Designing a minibinder against a bacterial tRNA-specific adenosine deaminase

The target was a bacterial tRNA-specific adenosine deaminase, with this sequence: MRKEWDEYFLDIAFQVASRSTCNRLAVGAVVVKDKRIKGTGYNGAPHGLPHCLEVGCLMEGEHCLRTIHAEINALLECSPEERQGATMYVTDYPCERCALVIVQSGIKRLVYARPYHVNHDWLLEAGIEIVHLPR

The starting design was an 85-residue minibinder: GLSVREMRRMVQDVYSSFLARHGSELAGERAGDFFMRFLDEAERELRRIMRERGEPISPREKRLFYAFALADFLNYLAAWRKANQ

In silico complex, binder last:
């Protein structure tokens, strides 16, 4: 059966997540406009630091301090024009830090699979269309 | 709280210092990874200032901070990419 576009791109975000170096949570993101992928990103260690798989995760609560958010990497592969009005497909609901960046990026719509609790929902407050497609 | 002008100045100062120390590293790093390193430093400085003033960071201040941080980085990244074609 032919997949719907949202299911198709969300599945691609999960394939992108397979490159993650975080052994607690693999996160993948894709930015799409006009049914074309404009950027992809996965979480991983910052440049010049060991990956979590090599030395273990540095945690602050439930967040790995060595992991770079997939969402930001996907956004910064796009030009400003490509981000305006685009949809982000992400494996997990963004944390508050990433949400604050996404709000400023021009993204208009976000599709996610796995819920993540946030104390302040910056995406919802900004009027970004949010679609939950559970996996 | 920080006025708009104070916030603008703080973000620019952190950014200038960060680039002076780390700017050459962008060539060997994903742009998002580099941005998050800058953001970590800028967030730390914002928290330091607000702690010294004895004030919590308001939701409006957070939105303004991330708007300035992203805008400054996008300008730098565009210039960097043009120079490194």
């Amino acid at each position: 059966m032919r997949k719907e576009w949202d299911e198709y791109f969300l599945d691609i975000a999960f394939q992108v997540a397979s490159r993650s170096t975080c052994n607690r949570l693999a996160v993948g993101a894709v930015v799409v406009k006009d049914k074309r992928i404009k950027g992809t990103g996965y979480n991983g260690a910052p440049h010049g630091l060991p990956h979590c798989l090599e030395v273990g995760c540095l945690m602050e609560g439930e967040h790995c301090l060595r992991t770079i958010h997939a969402e930001i990497n996907a956004l910064l592969e796009c030009s400003p024009e490509e981000r305006q009005g685009a949809t982000m497909y992400v494996t997990d609901y963004p944390c508050e830090r990433c949400a604050l960046v996404i709000v400023q990026s021009g993204i208009k719509r976000l599709v996610y699979a796995r819920p993540y609790h946030v104390n302040h929902d910056w995406l919802l407050e900004a009027g970004i269309e949010i679609v939950h497609l559970p996996r | 709280g920080l006025s708009v002008r104070e916030m603008r100045r703080m973000v620019q100062d952190v950014y200038s210092s960060f680039l002076a120390r780390h700017g050459s590293e962008l060539a060997g790093e994903r742009a998002g990874d580099f941005f998050m390193r800058f953001l970590d430093e800028a967030e730390r400085e914002l928290r330091r200032i607000m702690r010294e003033r004895g004030e919590p960071i308001s939701p409006r201040e957070k939105r303004l901070f991330y708007a300035f941080a992203l805008a400054d980085f996008l300008n730098y990244l565009a210039a960097w990419r043009k120079a490194n074609q």

At the site, the target offered a hydrophobic patch of Ile72, Leu76, Leu100 and Val101. The binder's second helix lay along it, reaching the target's His47, Asn73 and Arg97, while its third helix ran from the target's Trp122 past Gln104 to Arg83.

Every structure here was predicted, and every binding outcome was inferred from those predictions, with nothing measured. Each step introduced mutations into the best design so far, which I'll call the template.

Step 1. Relative to the template, changing proline 59 to arginine and arginine 63 to tryptophan improved predicted binding. Both third-helix positions had touched the target's Trp122. The broad ring of Trp63 kept that contact and added the target's Val103, Gln104 and Ala126, while Arg59 took over the salt bridge to the target's Glu125. The binder's Lys62 also gained a bridge to the target's Glu96. Together, the mutations probably buried more surface without sacrificing a charge pair, and both were carried forward.

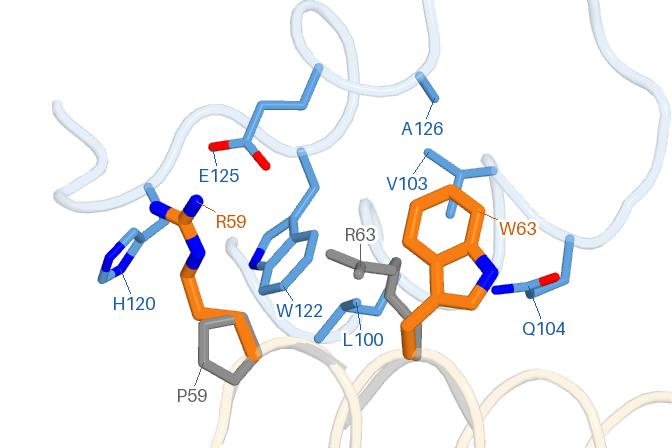
Proline 59 to arginine and arginine 63 to tryptophan near the target's Trp122 and Glu125, with old side chains gray, new ones orange and target residues blue. Dashes in these pictures mark polar contacts in a single prediction; the text goes by what most predictions agree on, which may be fewer bonds.

Step 2. The variant with aspartate 33 to proline and leucine 39 to phenylalanine was modelled as a far weaker binder, with no reliable placement. In the second helix, Asp33 had hydrogen-bonded to the target's Asn73 through both side chain and backbone, whereas Leu39 only grazed the target's Arg97 and Val101. Proline, lacking an amide hydrogen, may have disrupted those bonds or the helix.

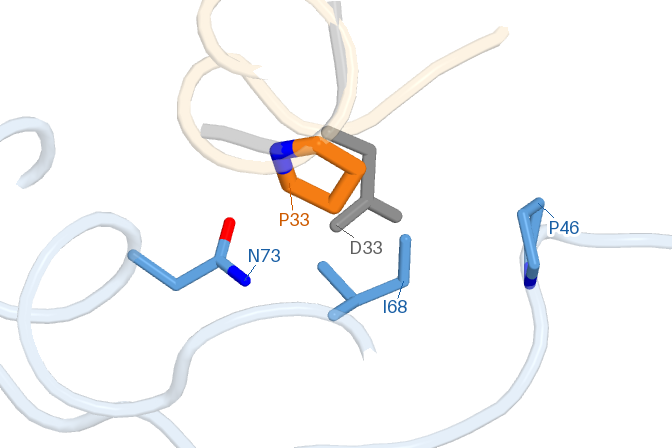
Aspartate 33 to proline, overlaid on the template's pose near the target's Asn73.

Step 3. With arginine 30 to methionine and tyrosine 66 to leucine, the binder was expected to bind far less avidly than the template. Arg30 had hydrogen-bonded to the backbone of the target's Tyr42, and Tyr66 had covered the target's Leu100 and Val101. The new arrangement was uncertain, but losing either a hydrogen-bond donor or an aromatic ring could have been costly.

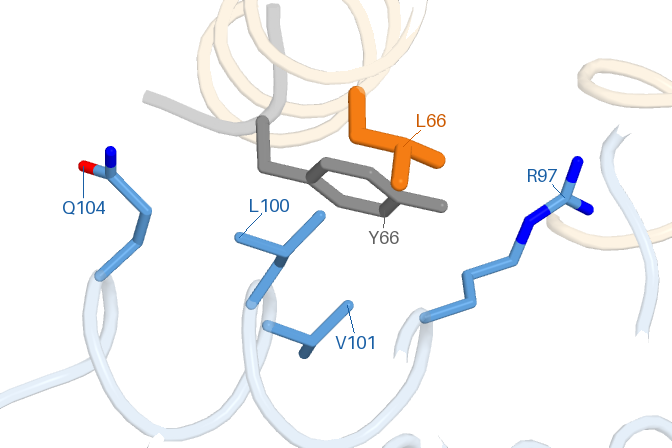
Tyrosine 66 to leucine beside the target's Leu100 and Val101.

Step 4. The pairing of phenylalanine 35 to asparagine and arginine 81 to tyrosine greatly underperformed the template in the prediction. Phe35 had nestled among the target's Ile72, Leu76 and Val101, and Arg81 had hydrogen-bonded to that leucine's backbone. No dependable complex emerged, though small, polar asparagine seemed a poor match for such a greasy patch.

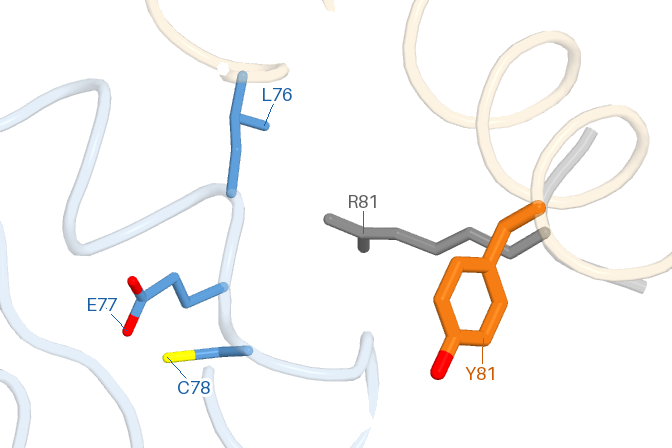
Arginine 81 to tyrosine, overlaid on the template's pose near the target's Leu76 and Glu77.

Step 5. Changing arginine 30 to tyrosine and aspartate 33 to phenylalanine made predicted binding much weaker. Their hydrogen bonds to the target's Tyr42 and Asn73 vanished. Instead, Tyr30 leaned on the target's His47, and Phe33 on its Ala45 and Leu49. Contacts with the target's Leu76 and Glu96 were lost elsewhere, and the new ring packing apparently could not compensate.

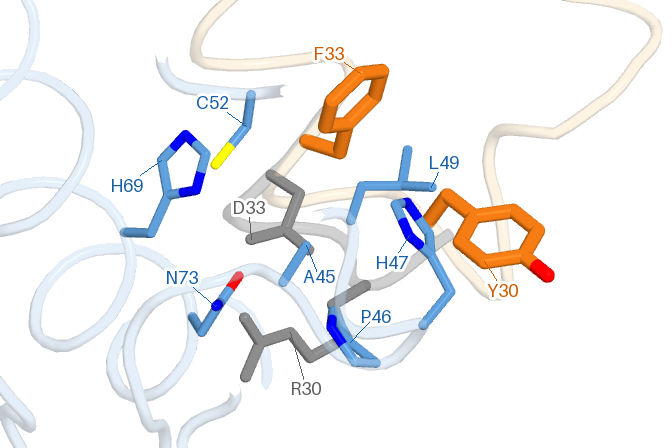
Arginine 30 to tyrosine and aspartate 33 to phenylalanine near the target's Ala45, His47 and Leu49.

Step 6. The computed effect of aspartate 33 to asparagine and phenylalanine 73 to histidine was strongly detrimental. Yet Asn33 still hydrogen-bonded to the target's Asn73, and the binder's His73 still touched the target's Leu76, so the local contacts did not explain it. Farther away, the binder's Lys62 lost its salt bridge, and Trp63 lost its hydrogen bond to the target's Gln104 and its contact with Ala126.

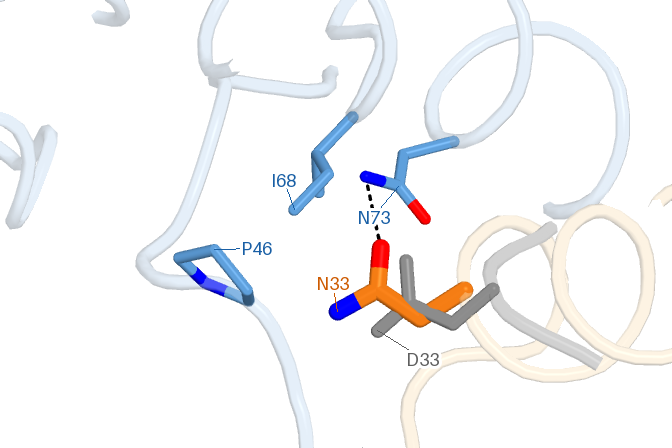
Aspartate 33 to asparagine beside the target's Pro46, Ile68 and Asn73.

Step 7. Relative to the template, glycine 32 to phenylalanine with aspartate 40 to methionine was predicted to bind far worse. The backbone of Gly32 had hydrogen-bonded to the target's Asn73, and Asp40 had paired with the target's Arg97. The variant could not be placed with confidence. A ring may have crowded glycine's close approach, and methionine offered no charge for a salt bridge.

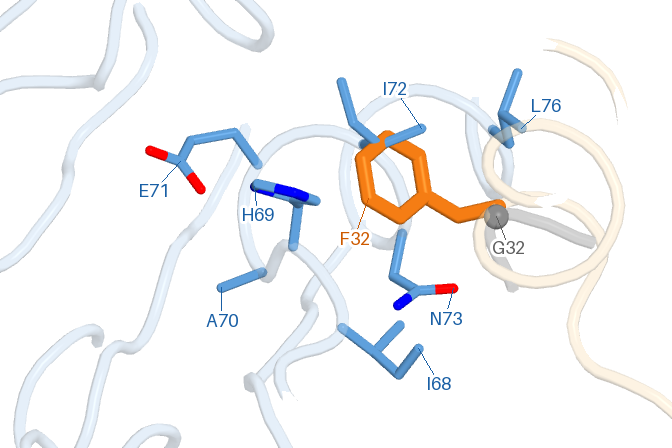
Glycine 32 to phenylalanine, overlaid on the template's pose near the target's Ile72 and Asn73.

Step 8. The variant with glutamate 43 to tyrosine and tyrosine 66 to phenylalanine appeared a much weaker binder when modelled, and its position was unresolved. It lacked both the Glu43 carboxylate that had bridged to the target's Arg97 and the hydroxyl on the ring covering the target's Leu100 and Val101. Either loss could have been responsible.

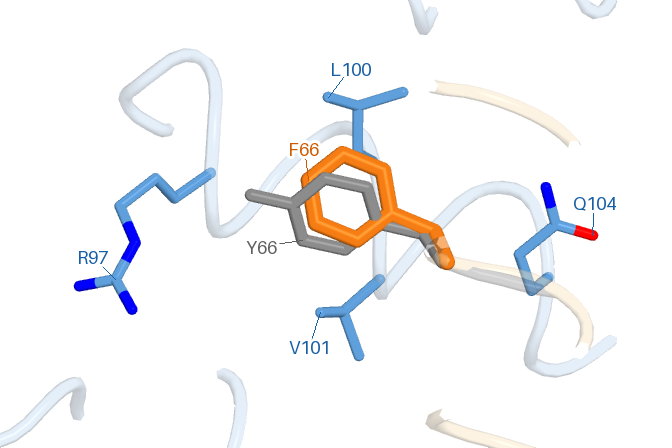
Tyrosine 66 to phenylalanine, overlaid on the template's pose near the target's Arg97, Leu100 and Val101.

Step 9. With aspartate 40 to glutamate and lysine 62 to glutamine, the binder was expected to bind far less avidly. The original residues had formed salt bridges with the target's Arg97 and Glu96, respectively. Without a trustworthy structure, we could only infer that glutamate's extra length fitted poorly, or that lysine's charge was missed.

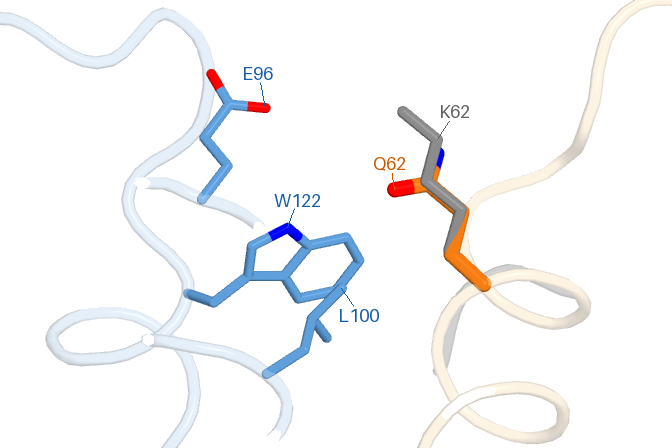
Lysine 62 to glutamine beside the target's Glu96 and Trp122.

Step 10. The combination of leucine 39 to phenylalanine and glutamate 43 to arginine fell far short of the template in predicted binding, and gave no convincing complex. Reversing the charge at position 43 plausibly turned attraction to the target's Arg97 into repulsion, although added bulk at position 39 may also have hurt.

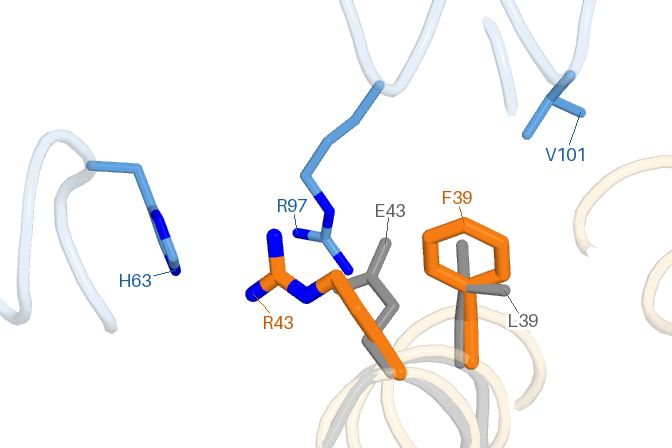
Leucine 39 to phenylalanine and glutamate 43 to arginine, overlaid on the template's pose near the target's Arg97.

Step 11. Changing leucine 70 to valine and leucine 74 to aspartate made predicted binding much stronger. In the third helix, the smaller Val70 still touched the target's Val101 and Gln104 but no longer reached Ser105. Leu74 had merely rested against the target's Arg83, whereas Asp74 formed a salt bridge with it and touched nearby Pro80. That charge pairing was a likely contributor, though neither mutation was tried alone. Despite some lost packing at the binder's Ala31 and Trp63, both mutations entered the template.

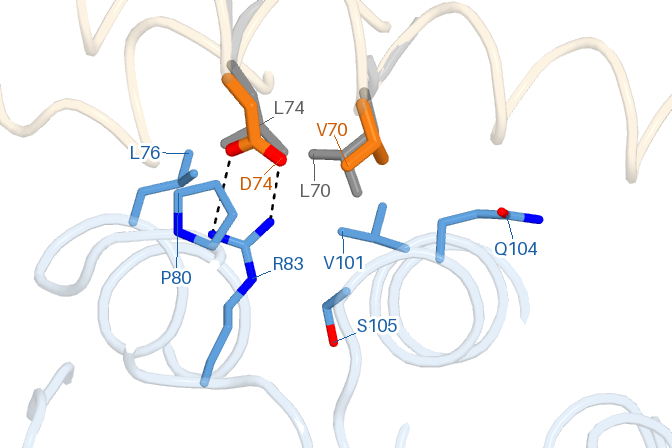
Leucine 70 to valine and leucine 74 to aspartate near the target's Pro80, Arg83 and Val101.

Step 12. The modelled effect of alanine 67 to valine and arginine 81 to glutamine was highly unfavorable, leaving the binding geometry in doubt. Ala67 had sat against the target's Gln104, where a branched side chain may not have fitted. Glutamine may also have been too short to replace arginine's hydrogen bond to the target's Leu76 backbone.

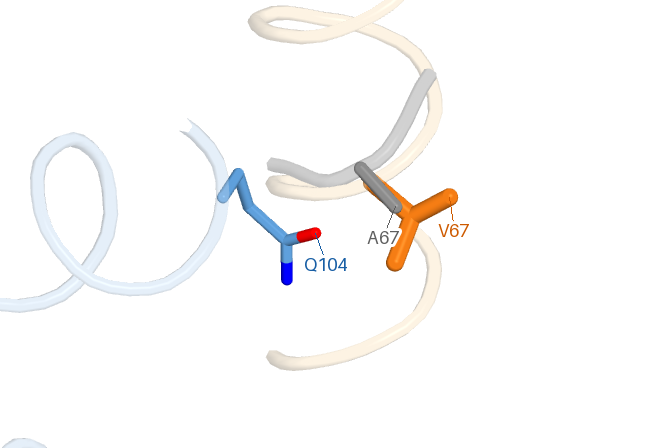
Alanine 67 to valine, overlaid on the template's pose beside the target's Gln104.

Step 13. Relative to the template, glutamine 12 to glutamate with tryptophan 63 to arginine was predicted to bind worse. Position 12, in the first helix, had no consistent target contact in either form. Arg63 regained its bridge to the target's Glu125 and still touched Trp122, but left Val103 and Ala126. This suggested that tryptophan's hydrophobic coverage was worth more than the bridge, although an indirect effect of Glu12 remained possible.

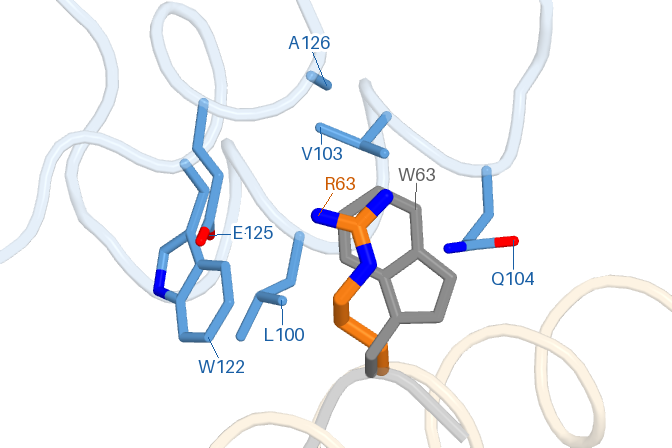
Tryptophan 63 to arginine near the target's Val103, Trp122, Glu125 and Ala126.

Step 14. The variant with phenylalanine 35 to leucine and leucine 39 to tyrosine was modelled as a far weaker binder, without a clear docking position. Leucine may have underfilled the space among the target's Ile72, Leu76 and Val101, or tyrosine may have crowded the target's Arg97.

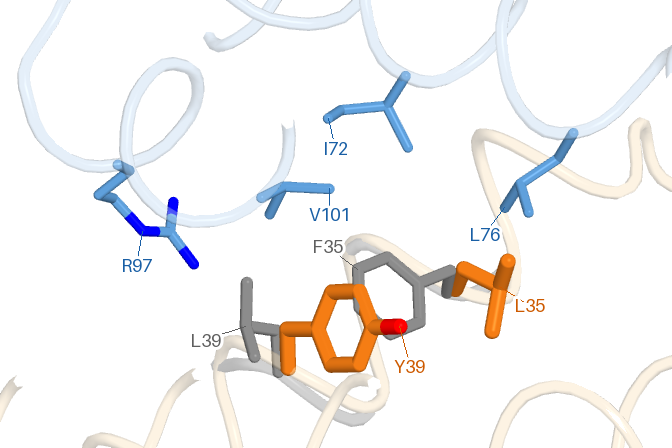
Phenylalanine 35 to leucine and leucine 39 to tyrosine, overlaid on the template's pose near the target's Ile72, Leu76 and Arg97.

Step 15. With leucine 39 to glutamate and leucine 77 to tyrosine, the binder was expected to bind much less avidly. Leu39 had brushed the target's Arg97 and Val101, and Leu77 had rested on its Leu76. Although an acid could in principle pair with that arginine, no credible arrangement emerged. Compact hydrophobic side chains may have better suited the interface or the binder's own fold.

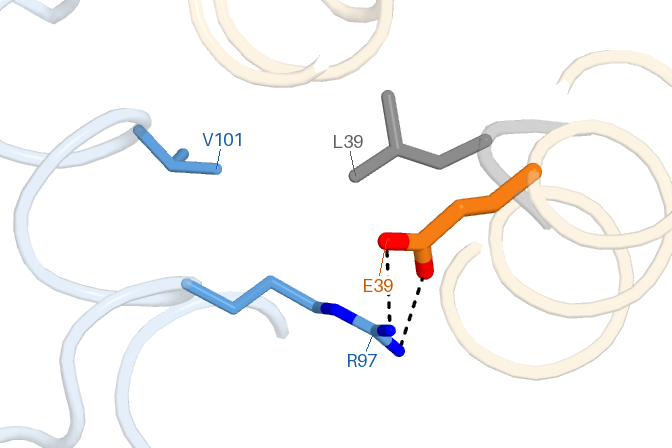
Leucine 39 to glutamate beside the target's Arg97 and Val101.

Step 16. The pairing of aspartate 33 to glutamate and methionine 36 to glutamate outperformed the template in predicted binding. The longer Glu33 gave up bonds to the target's His69 and Asn73, hydrogen-bonding instead to its His47 backbone and lying against Pro46 and Ile68. Glu36 preserved methionine's packing on the target's Ile68, His69 and Ile72, while adding hydrogen bonds to His69 and a salt bridge to Arg97. These gains apparently outweighed the hydrogen bonds lost by the binder's Arg30 and Gly32, and both mutations were kept.

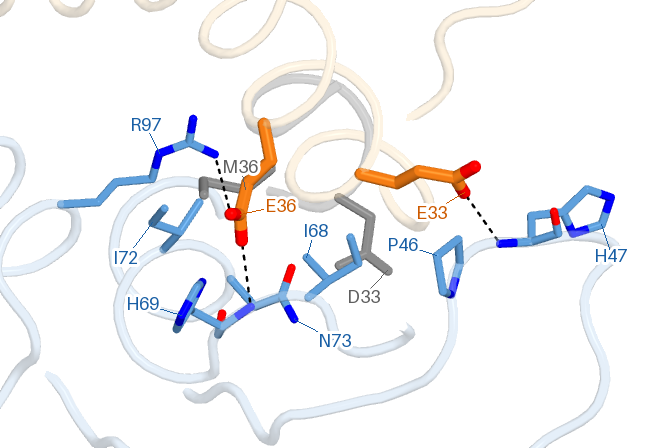
Aspartate 33 to glutamate and methionine 36 to glutamate near the target's His47, His69 and Arg97.

The best design combined steps 1, 11 and 16, and was predicted to bind far better than the start, through a confidently modelled interface: GLSVREMRRMVQDVYSSFLARHGSELAGERAGEFFERFLDEAERELRRIMRERGEPISRREKWLFYAFAVADFDNYLAAWRKANQ

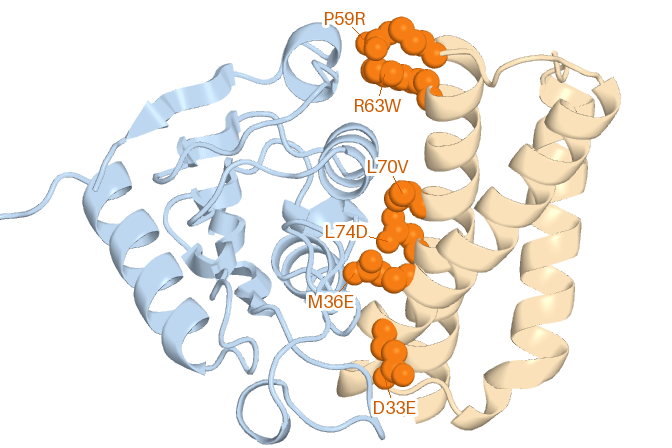
The final complex, with the target pale blue, the binder pale orange and side chains that differ from the start as orange spheres.

So what did this target want? Along the binder's second helix, the predictions favored aromatic Phe35 on the hydrophobic patch, a long acid at position 33 reaching the target's His47 backbone, and acidic Glu36, Asp40 and Glu43 around the target's Arg97.

Along the third helix, they favored aromatic Trp63, Tyr66 and Phe73, with compact Ala67, Val70 and Leu77 completing the packing. Complementary charges flanked these: the binder's Arg59 met the target's Asp121 and Glu125, Lys62 met the target's Glu96, and Asp74 met the target's Arg83. The binder's Arg81 supplied a hydrogen bond to the target's backbone.

Because mutations came in pairs, individual preferences remained tentative. Still, the predictions argued against proline or an aromatic ring at binder position 33, extra bulk at 32, 39 or 67, removing the rings at 35, 63 or 66, and neutralizing or reversing the acids facing the target's Arg97. Overall, they favored a closely fitted hydrophobic center bordered by matched charges.